The target was a putative TetR-family transcriptional regulator from Actinomycetes.

Target sequence: MTDTTRRPATRDKERTRQAVIAATERLVQERGMRFSIADVAAAAEISKGGVLYHFTNRDALLVAVVEHAIARFHSEVMRHTDITENRAGKLLRGYVRALCGGSDEAVQVFAPFTHWAGIEEIPEIAELLRADAAWWRTALLDDGLPAARTHSVRFAAEGVAAAITTEIAYITADDLALTRAALLELAEPDPA

Starting minibinder sequence: SEEQKFILFAFFIKYAVKLIQIIKNNDDPKKLKKSLKLVLEEFKENLDILLKAFEEEEKKEEKK

Structure prediction before any mutation:
């Protein structure tokens, strides 16, 4: 029997880093860009120096937060993508299910793209978001459906996600389910 | 078509949300201007793509 467990200090460092990221996500969700390193420290229940140990400054922390959000969104879409489907549009259907699902998780993973408006003022974040958008555009266009349908369904799903995460537009659970079903139908290939 | 109207409506809601958040979350006029410029550039590019997609769908229906 070999004992190759990770050292506790390394595990605690990574847990603290992730706690700082999570606290920052909550603050950005609540206040947008109106928070300080001190606010993060308070929310994460560590010292200000503890935050700065993991992240040199506020911008570096926000870059890490955006990277984390991008990865979570990719994972959420993949979780809703049925890889056993042998017809065009499987990724787009996963995209629709993730964005139009109405769960708290869907709200959290999409928030950086609508509710965190203004975060693009940081050049590194602007490039991360641009590169991610380009990746999705390419991936969805390579999904086998016509470009016109792909763009139409993609943009509608993004608008529905924005609507379910804000006070501006009200969507009942029944209306959301009907809308999701309609977009999923549009994300099907035409009959032969 | 009704589908195109819904799609366009949803598209506009996305950008309405982004614009409102920029205004609510920016106190600095320089930062506000930068953020607005970036979002409006994205809006214009994606709107052009969407309207072209609608035109292609309409031409396809006319050839039927």
């Amino acid at each position: 029997m070999t004992d190759t467990t990770r050292r506790p200090a390394t595990r605690d460092k990574e847990r603290t880093r992730q706690a700082v990221i999570a606290a920052t996500e909550r603050l950005v969700q609540e206040r947008g860009m109106r928070f300080s390193i001190a606010d993060v420290a308070a929310a994460a229940e560590i010292s200000k120096g503890g935050v700065l140990y993991h992240f040199t400054n506020r911008d570096a922390l926000l870059v890490a937060v955006v990277e984390h959000a991008i990865a979570r969104f990719h994972s959420e879409v993949m979780r809703h993508t049925d890889i056993t489907e042998n017809r065009a549009g499987k990724l787009l259907r996963g995209y629709v299910r993730a964005l139009c699902g109405g769960s708290d998780e869907a709200v959290q993973v999409f928030a950086p793209f609508t509710h965190w408006a203004g975060i693009e003022e940081i050049p590194e974040i602007a490039e991360l978001l641009r590169a991610d958008a380009a990746w999705w555009r390419t991936a969805l266009l390579d999904d086998g459906l016509p470009a016109a349908r792909t763009h139409s369904v993609r943009f509608a799903a993004e608008g529905v996600a924005a609507a379910i995460t804000t006070e501006i537009a009200y969507i009942t659970a029944d209306d959301l389910a009907l809308t999701r079903a309609a977009l999923l139908e549009l994300a099907e290939p035409d009959p032969a | 078509s009704e589908e195109q109207k819904f799609i366009l409506f949803a598209f506009f809601i996305k950008y309405a949300v982004k614009l409102i958040q920029i205004i609510k979350n920016n106190d600095d006029p320089k930062k506000l201007k930068k953020s607005l410029k970036l979002v409006l550039e994205e809006f214009k590019e994606n709107l052009d793509i969407l309207l072209k997609a609608f035109e292609e769908e309409e031409k396809k229906e006319e050839k039927k």

All structures and effects described here were predicted by a model rather than measured, and real binding may differ.

The first mutant combined Ile20Thr in the binder's first helix with Asn46Leu in its second. Ile20 had rested on target Ile168, and Asn46 on target Phe155. Carrying both, the binder was predicted to bind far worse than the starting sequence, which remained the working design. It could not be placed reliably on the target, so the cause was unclear.

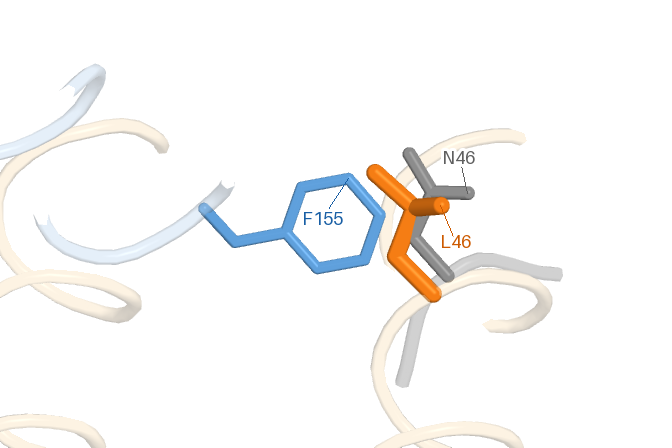
Asn46Leu beside target Phe155, with the old side chain in gray, the new one in orange and the target in blue. Dashes in these pictures mark polar contacts in a single prediction; the text follows the consensus of the predictions, so the two can differ.

Phe11Leu came with Ile23Tyr. Binder Phe11 had lain against target Phe155, while Ile23 had no regular partner. The predicted consequence was greatly weakened binding, with no dependable bound arrangement. Losing an aromatic pairing may have mattered, though the new tyrosine could also have contributed.

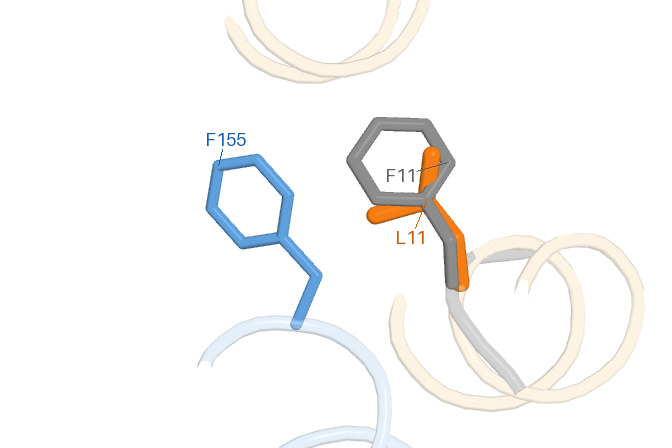
Phe11Leu beside target Phe155.

Ile20Tyr replaced the side chain on target Ile168, and Lys60Glu reversed a second-helix charge that had no lasting target contact. For binding the target, the pair was predicted to be beneficial, and this became the working design. Neither new residue held a consistent contact, and binder Ser35 lost its hydrogen bond to target Glu121, so the contacts did not explain the gain.

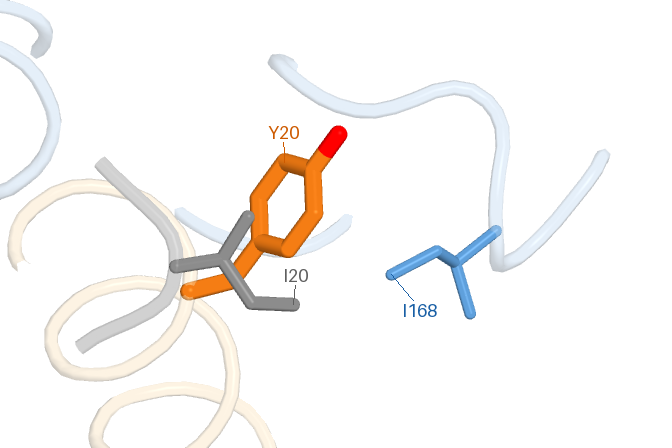
Ile20Tyr near target Ile168.

Ala10Ser and Ala53Leu changed two small binder residues, the first lying against target Ala156 and Gly159, the second against target Ala148. With these mutations, the binder likely ranked far below the working design. No trustworthy complex emerged. A hydroxyl buried in a nonpolar patch or crowding at position 53 could each have been costly.

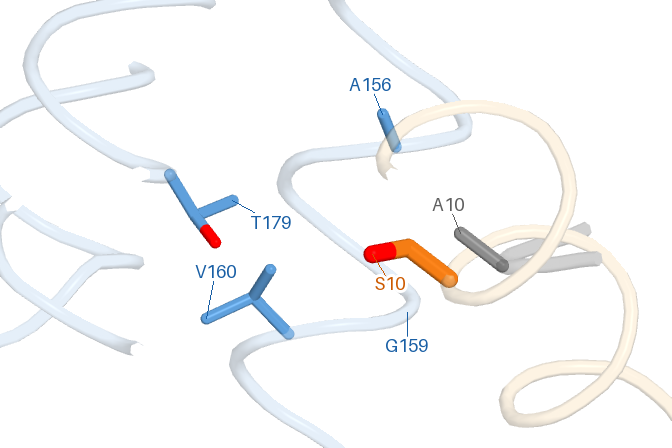
Ala10Ser among target Ala156, Gly159, Val160 and Thr179.

Ala10Leu enlarged the residue on target Ala156 and Gly159, and Asn46Tyr the one on target Phe155. The modelled interface was plausibly less stable, and the pair was dropped. Leu10 met target Ala156 and Val160, and Tyr46 stayed on Phe155. Binder Glu3 also settled against target Leu186, and binder Lys24 formed a salt bridge with target Glu167. These contacts offered no clear reason for the decline.

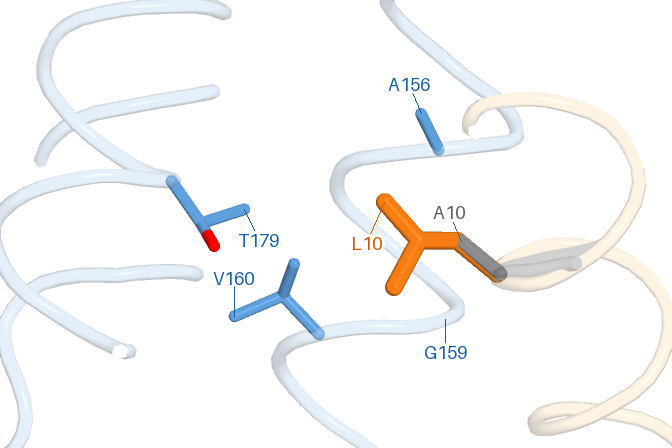
Ala10Leu among target Ala156, Gly159, Val160 and Thr179.

Ala10Ile was paired with Glu57Asp. Ala10 had touched target Ala156 and Gly159, while Glu57 had leaned on target Ala148 and formed a salt bridge with target Arg149. Carrying this pair, the binder was expected to bind much worse than the working design. Ile10 kept both neighbours and added target Val160, but Asp57 only grazed target Ala148 and Ser152. The shorter acid apparently could not reach Arg149, and isoleucine, branched close to the backbone, may have fitted awkwardly.

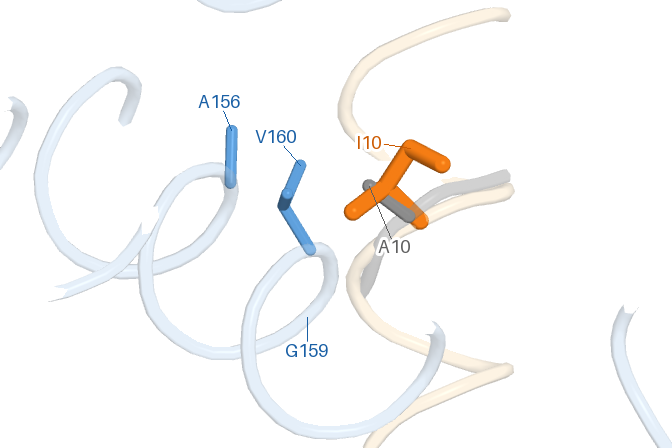
Ala10Ile against target Ala156, Gly159 and Val160.

Ala10Leu, again at target Ala156 and Gly159, was next combined with Glu3Asp, at a residue that had just brushed target Leu186. The computed consequence was strengthened binding, and both mutations entered the working design. Leu10 touched target Ala156 and Val160, while Asp3 stayed marginal. Binder Tyr20 now lay against target Glu167, which also gained the salt bridge from Lys24, although binder Lys18 left target Thr114. Leucine probably filled the nonpolar patch more fully than alanine. That cast suspicion on Asn46Tyr in the earlier pairing, though leucine was never tested alone.

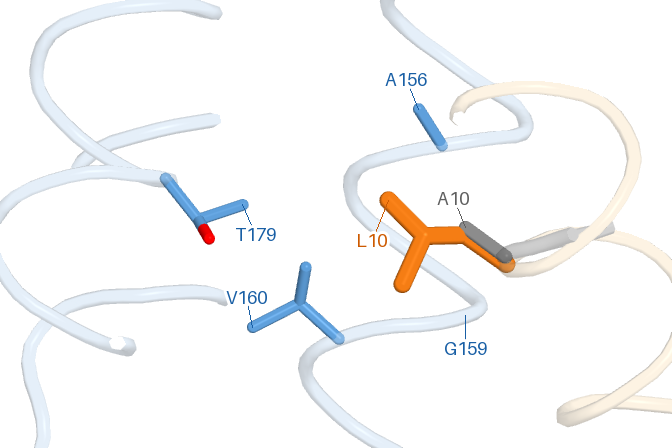
Ala10Leu with target Ala156, Gly159, Val160 and Thr179.

Ile49Val and Ala53Glu altered the second helix, where Ile49 had covered target His151 and Phe155, and Ala53 had faced target Ala148. As far as predicted binding went, they were strongly detrimental. The binder's placement became uncertain. Valine may have covered the two rings less well, and glutamate brought bulk and charge to a close contact.

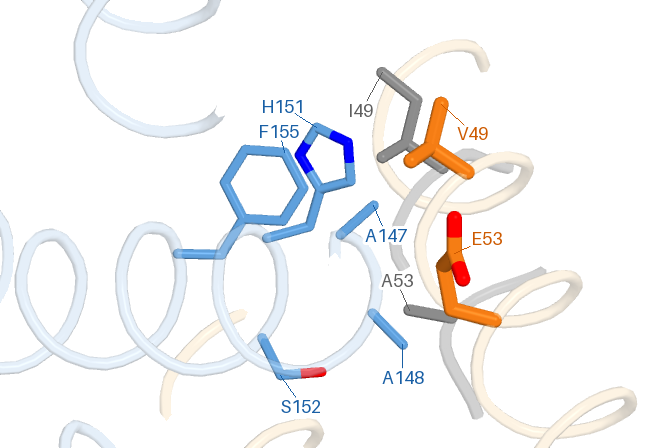
Ala53Glu and Ile49Val near target Ala148, His151, Ser152 and Phe155.

Leu10Ile came with Lys14Leu. Leu10 had sat on target Ala156 and Val160, and Lys14 had lain along target Glu158 in a salt bridge. With both changes, the binder likely fell far below the working design, and no reliable binding geometry was found. Leucine could not replace the lysine's charge, and isoleucine at position 10 was again a possible misfit.

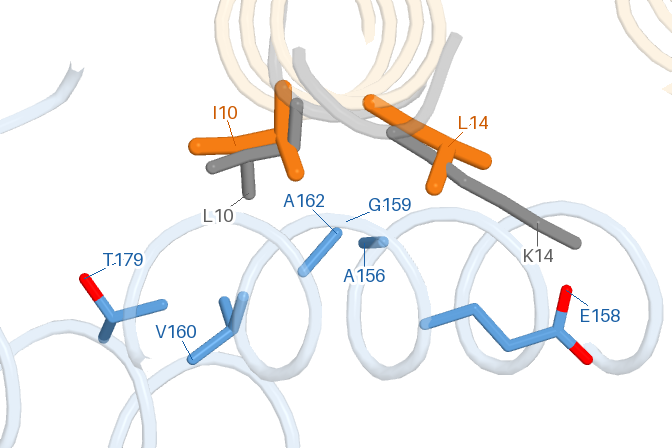
Leu10Ile and Lys14Leu near target Ala156, Glu158, Val160 and Ala162.

Asp3Tyr and Asn26Trp put aromatic rings at peripheral binder positions. Asp3 had skimmed target Leu186, and Asn26, in the loop between the helices, had lightly touched target Arg34, Ala117, Gly118 and Glu121. The modelled interface was plausibly as stable as before, and the working design was unchanged. Tyr3 rested on Leu186, while Trp26 found no lasting partner. The effects may have been small or may have cancelled.

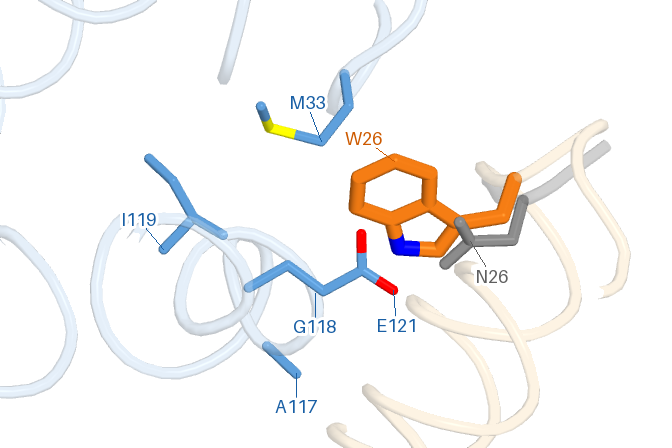
Asn26Trp near target Met33, Ala117, Gly118 and Glu121.

Lys31Ala trimmed a side chain lying on target Glu121, and Ala53Val enlarged the one on target Ala148. Carrying them, the binder was predicted to bind far worse than the working design. Ala31 hardly reached Glu121, while Val53 touched target Ala148 and His151. Binder Lys18 regained target Thr114, but binder Leu50 lost target Ser152, and binder Glu57 lost target Ala148 and Arg149. Valine may have wedged the second helix away from the target.

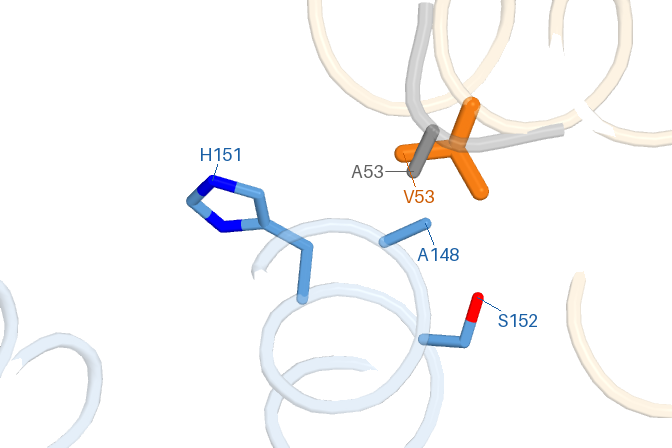
Ala53Val beside target Ala148, His151 and Ser152.

Ile7Tyr was combined with Lys18Arg. Ile7 had nestled against target Ser152 and Ala156, whereas Lys18 had only brushed target Phe113 and Ala117. The expected consequence was severely weakened binding. No well-defined complex was obtained, so crowding by tyrosine against those small target residues remained a guess.

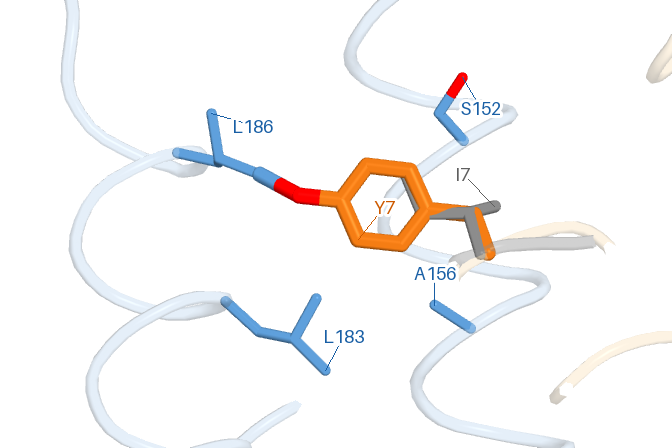
Ile7Tyr among target Ser152, Ala156, Leu183 and Leu186.

Ala53Phe and Glu57Asp changed two residues touching target Ala148, with Glu57 also paired to target Arg149. For binding the target, they were computed to be highly detrimental. Phe53 spread over target Ala147, Ala148 and His151, but Asp57 lost the salt bridge and scarcely reached Ala148. Either the bulky ring or the shortened acid could have disturbed the seating of the second helix.

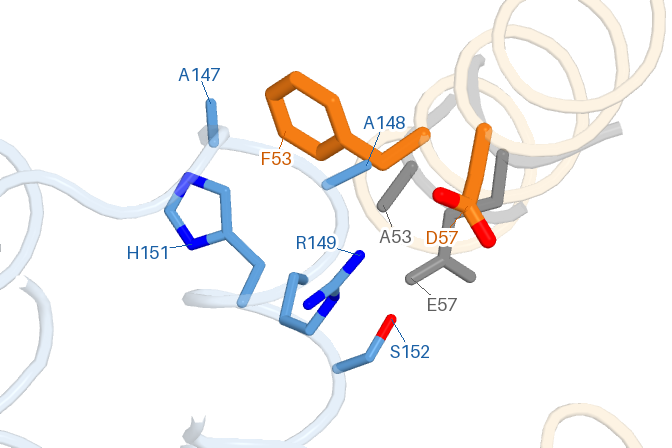
Ala53Phe and Glu57Asp near target Ala147, Ala148, Arg149 and His151.

Phe11Ile replaced the ring on target Phe155, and Asp27Arg reversed a loop charge in faint contact with target Arg34. With these mutations, the binder likely ranked far below the working design. Ile11 still touched Phe155, and Arg27 had no consistent partner. Binder Leu10 added target Gly159, but binder Tyr20 and Lys24 lost their hydrogen bond and salt bridge to target Glu167. Removing the ring may have shifted the first helix, and Arg27 may have been repelled by Arg34.

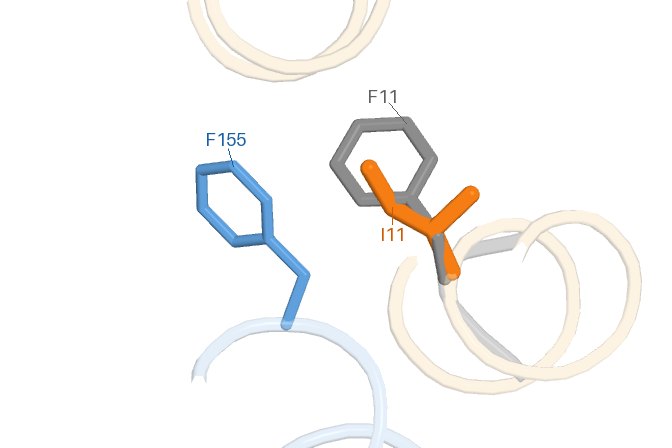
Phe11Ile beside target Phe155.

Gln21Asn shortened a residue lying on target Thr114 and His115, and Asn26Ile replaced the one loosely touching target Arg34, Ala117, Gly118 and Glu121. The modelled interface was plausibly more stable, and this mutant became the working design. Asn21 kept His115 and hydrogen-bonded to the Thr114 backbone. Ile26 took over Ala117 from binder Ile22, and binder Lys18 returned to Thr114, though binder Glu57 lost its salt bridge to target Arg149. The shorter amide and the nonpolar loop residue both seemed to suit this surface, but their contributions could not be separated.

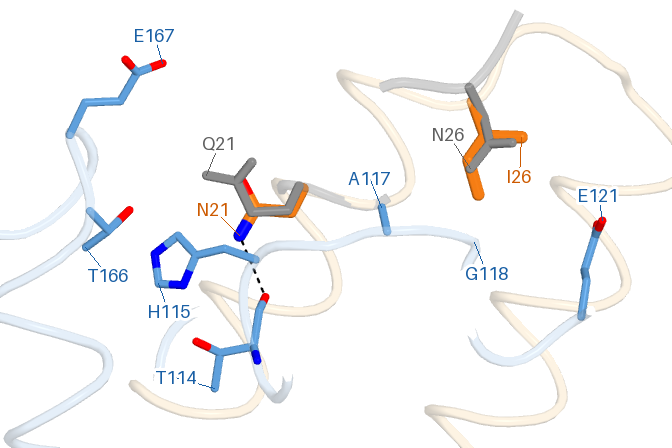
Gln21Asn and Asn26Ile near target Thr114, His115, Ala117 and Gly118.

Tyr20Ile was paired with Asn25Lys. Tyr20 had touched target Glu167 and Ile168, hydrogen-bonding to the former, and the backbone of Asn25 had hydrogen-bonded to target Arg34. Carrying both, the binder was predicted to bind much like the working design, which was retained. Lys25 kept the backbone bond, lay against target Arg31, Gly32 and Ala117, and hydrogen-bonded to the backbones of target Gln29 and His115. Ile20, however, only grazed Ile168, and binder Lys14, Val17 and Lys24 lost contacts with target Glu158, Ile168 and Glu167, respectively. Gains on one side probably offset losses on the other.

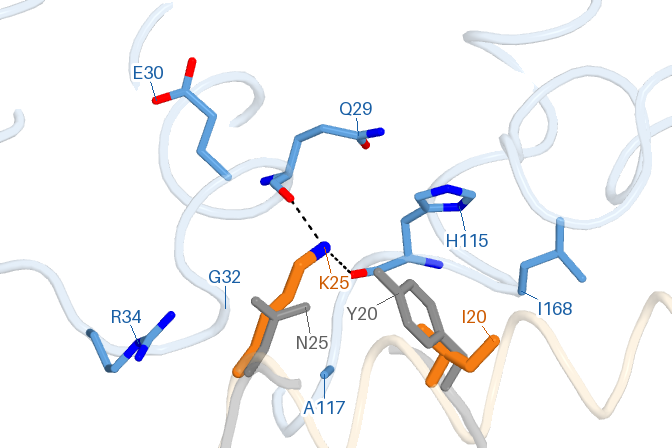
Asn25Lys and Tyr20Ile with target Gln29, Gly32, Arg34, His115, Ala117 and Ile168.

Val17Leu came with Tyr20Met. Val17 had fitted among target Ala162, Thr166 and Ile168, next to Tyr20 on target Glu167 and Ile168. The predicted consequence was much weaker binding. Leu17 touched target Thr114 and Ala162 but left Thr166 and Ile168. Met20 kept only Ile168, and the salt bridge from binder Lys24 to Glu167 disappeared. A looser hold on this target loop probably outweighed new contacts elsewhere, including a hydrogen bond from binder Glu57 to target Ser152.

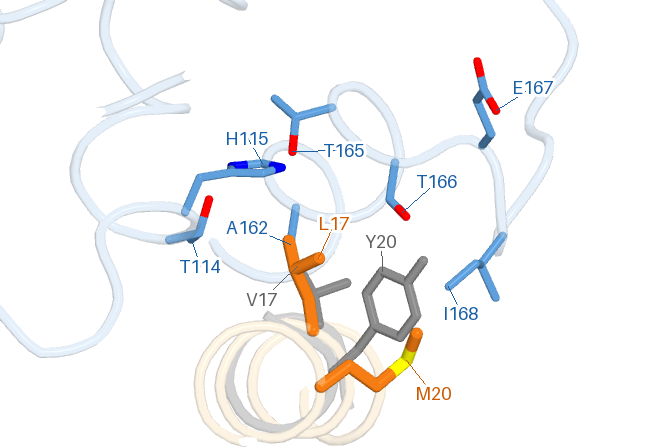
Val17Leu and Tyr20Met near target Thr114, Ala162, Thr166, Glu167 and Ile168.

The best design overall carried Glu3Asp, Ala10Leu, Ile20Tyr, Gln21Asn, Asn26Ile and Lys60Glu. It was predicted to bind far better than the start, with a confidently modelled interface.

Final sequence: SEDQKFILFLFFIKYAVKLYNIIKNIDDPKKLKKSLKLVLEEFKENLDILLKAFEEEEKEEEKK

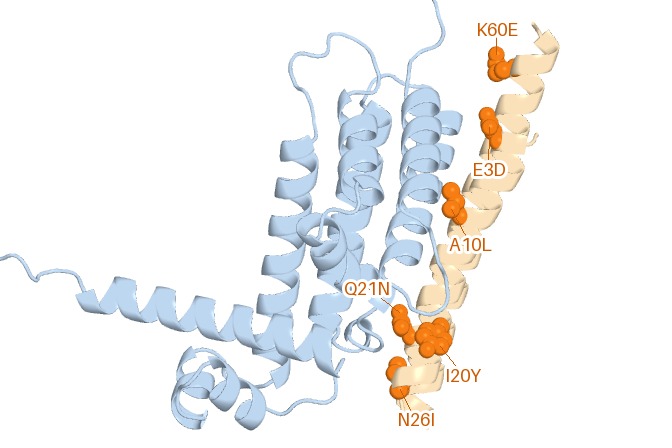
The final complex, with the target in pale blue, the binder in pale orange and side chains that differ from the start as orange spheres.

The predictions favored a largely nonpolar binder face along the target helix spanning Ala148 to Ala163. Binder Ile7 and Leu10 covered target Ser152, Ala156 and Val160, while binder Phe11, Asn46, Ile49 and Leu50 surrounded target Phe155, and a positive charge at position 14 met target Glu158. The target loop from Thr166 to Ile168 was held by a compact valine at binder position 17, a hydrogen-bonding tyrosine at 20 and a lysine at 24. A short amide at 21 and an aliphatic side chain at 26 suited target Thr114, His115 and Ala117.

Because mutations came in pairs, the warnings were tentative. The most consistent was to keep binder position 53 small, since every mutant replacing its alanine was predicted to be far worse. The predictions also disfavored mutants that removed the ring at 11 or the charge at 14, enlarged 7 or 17, put serine or isoleucine at 10, placed leucine or tyrosine at 46, or shortened Glu57.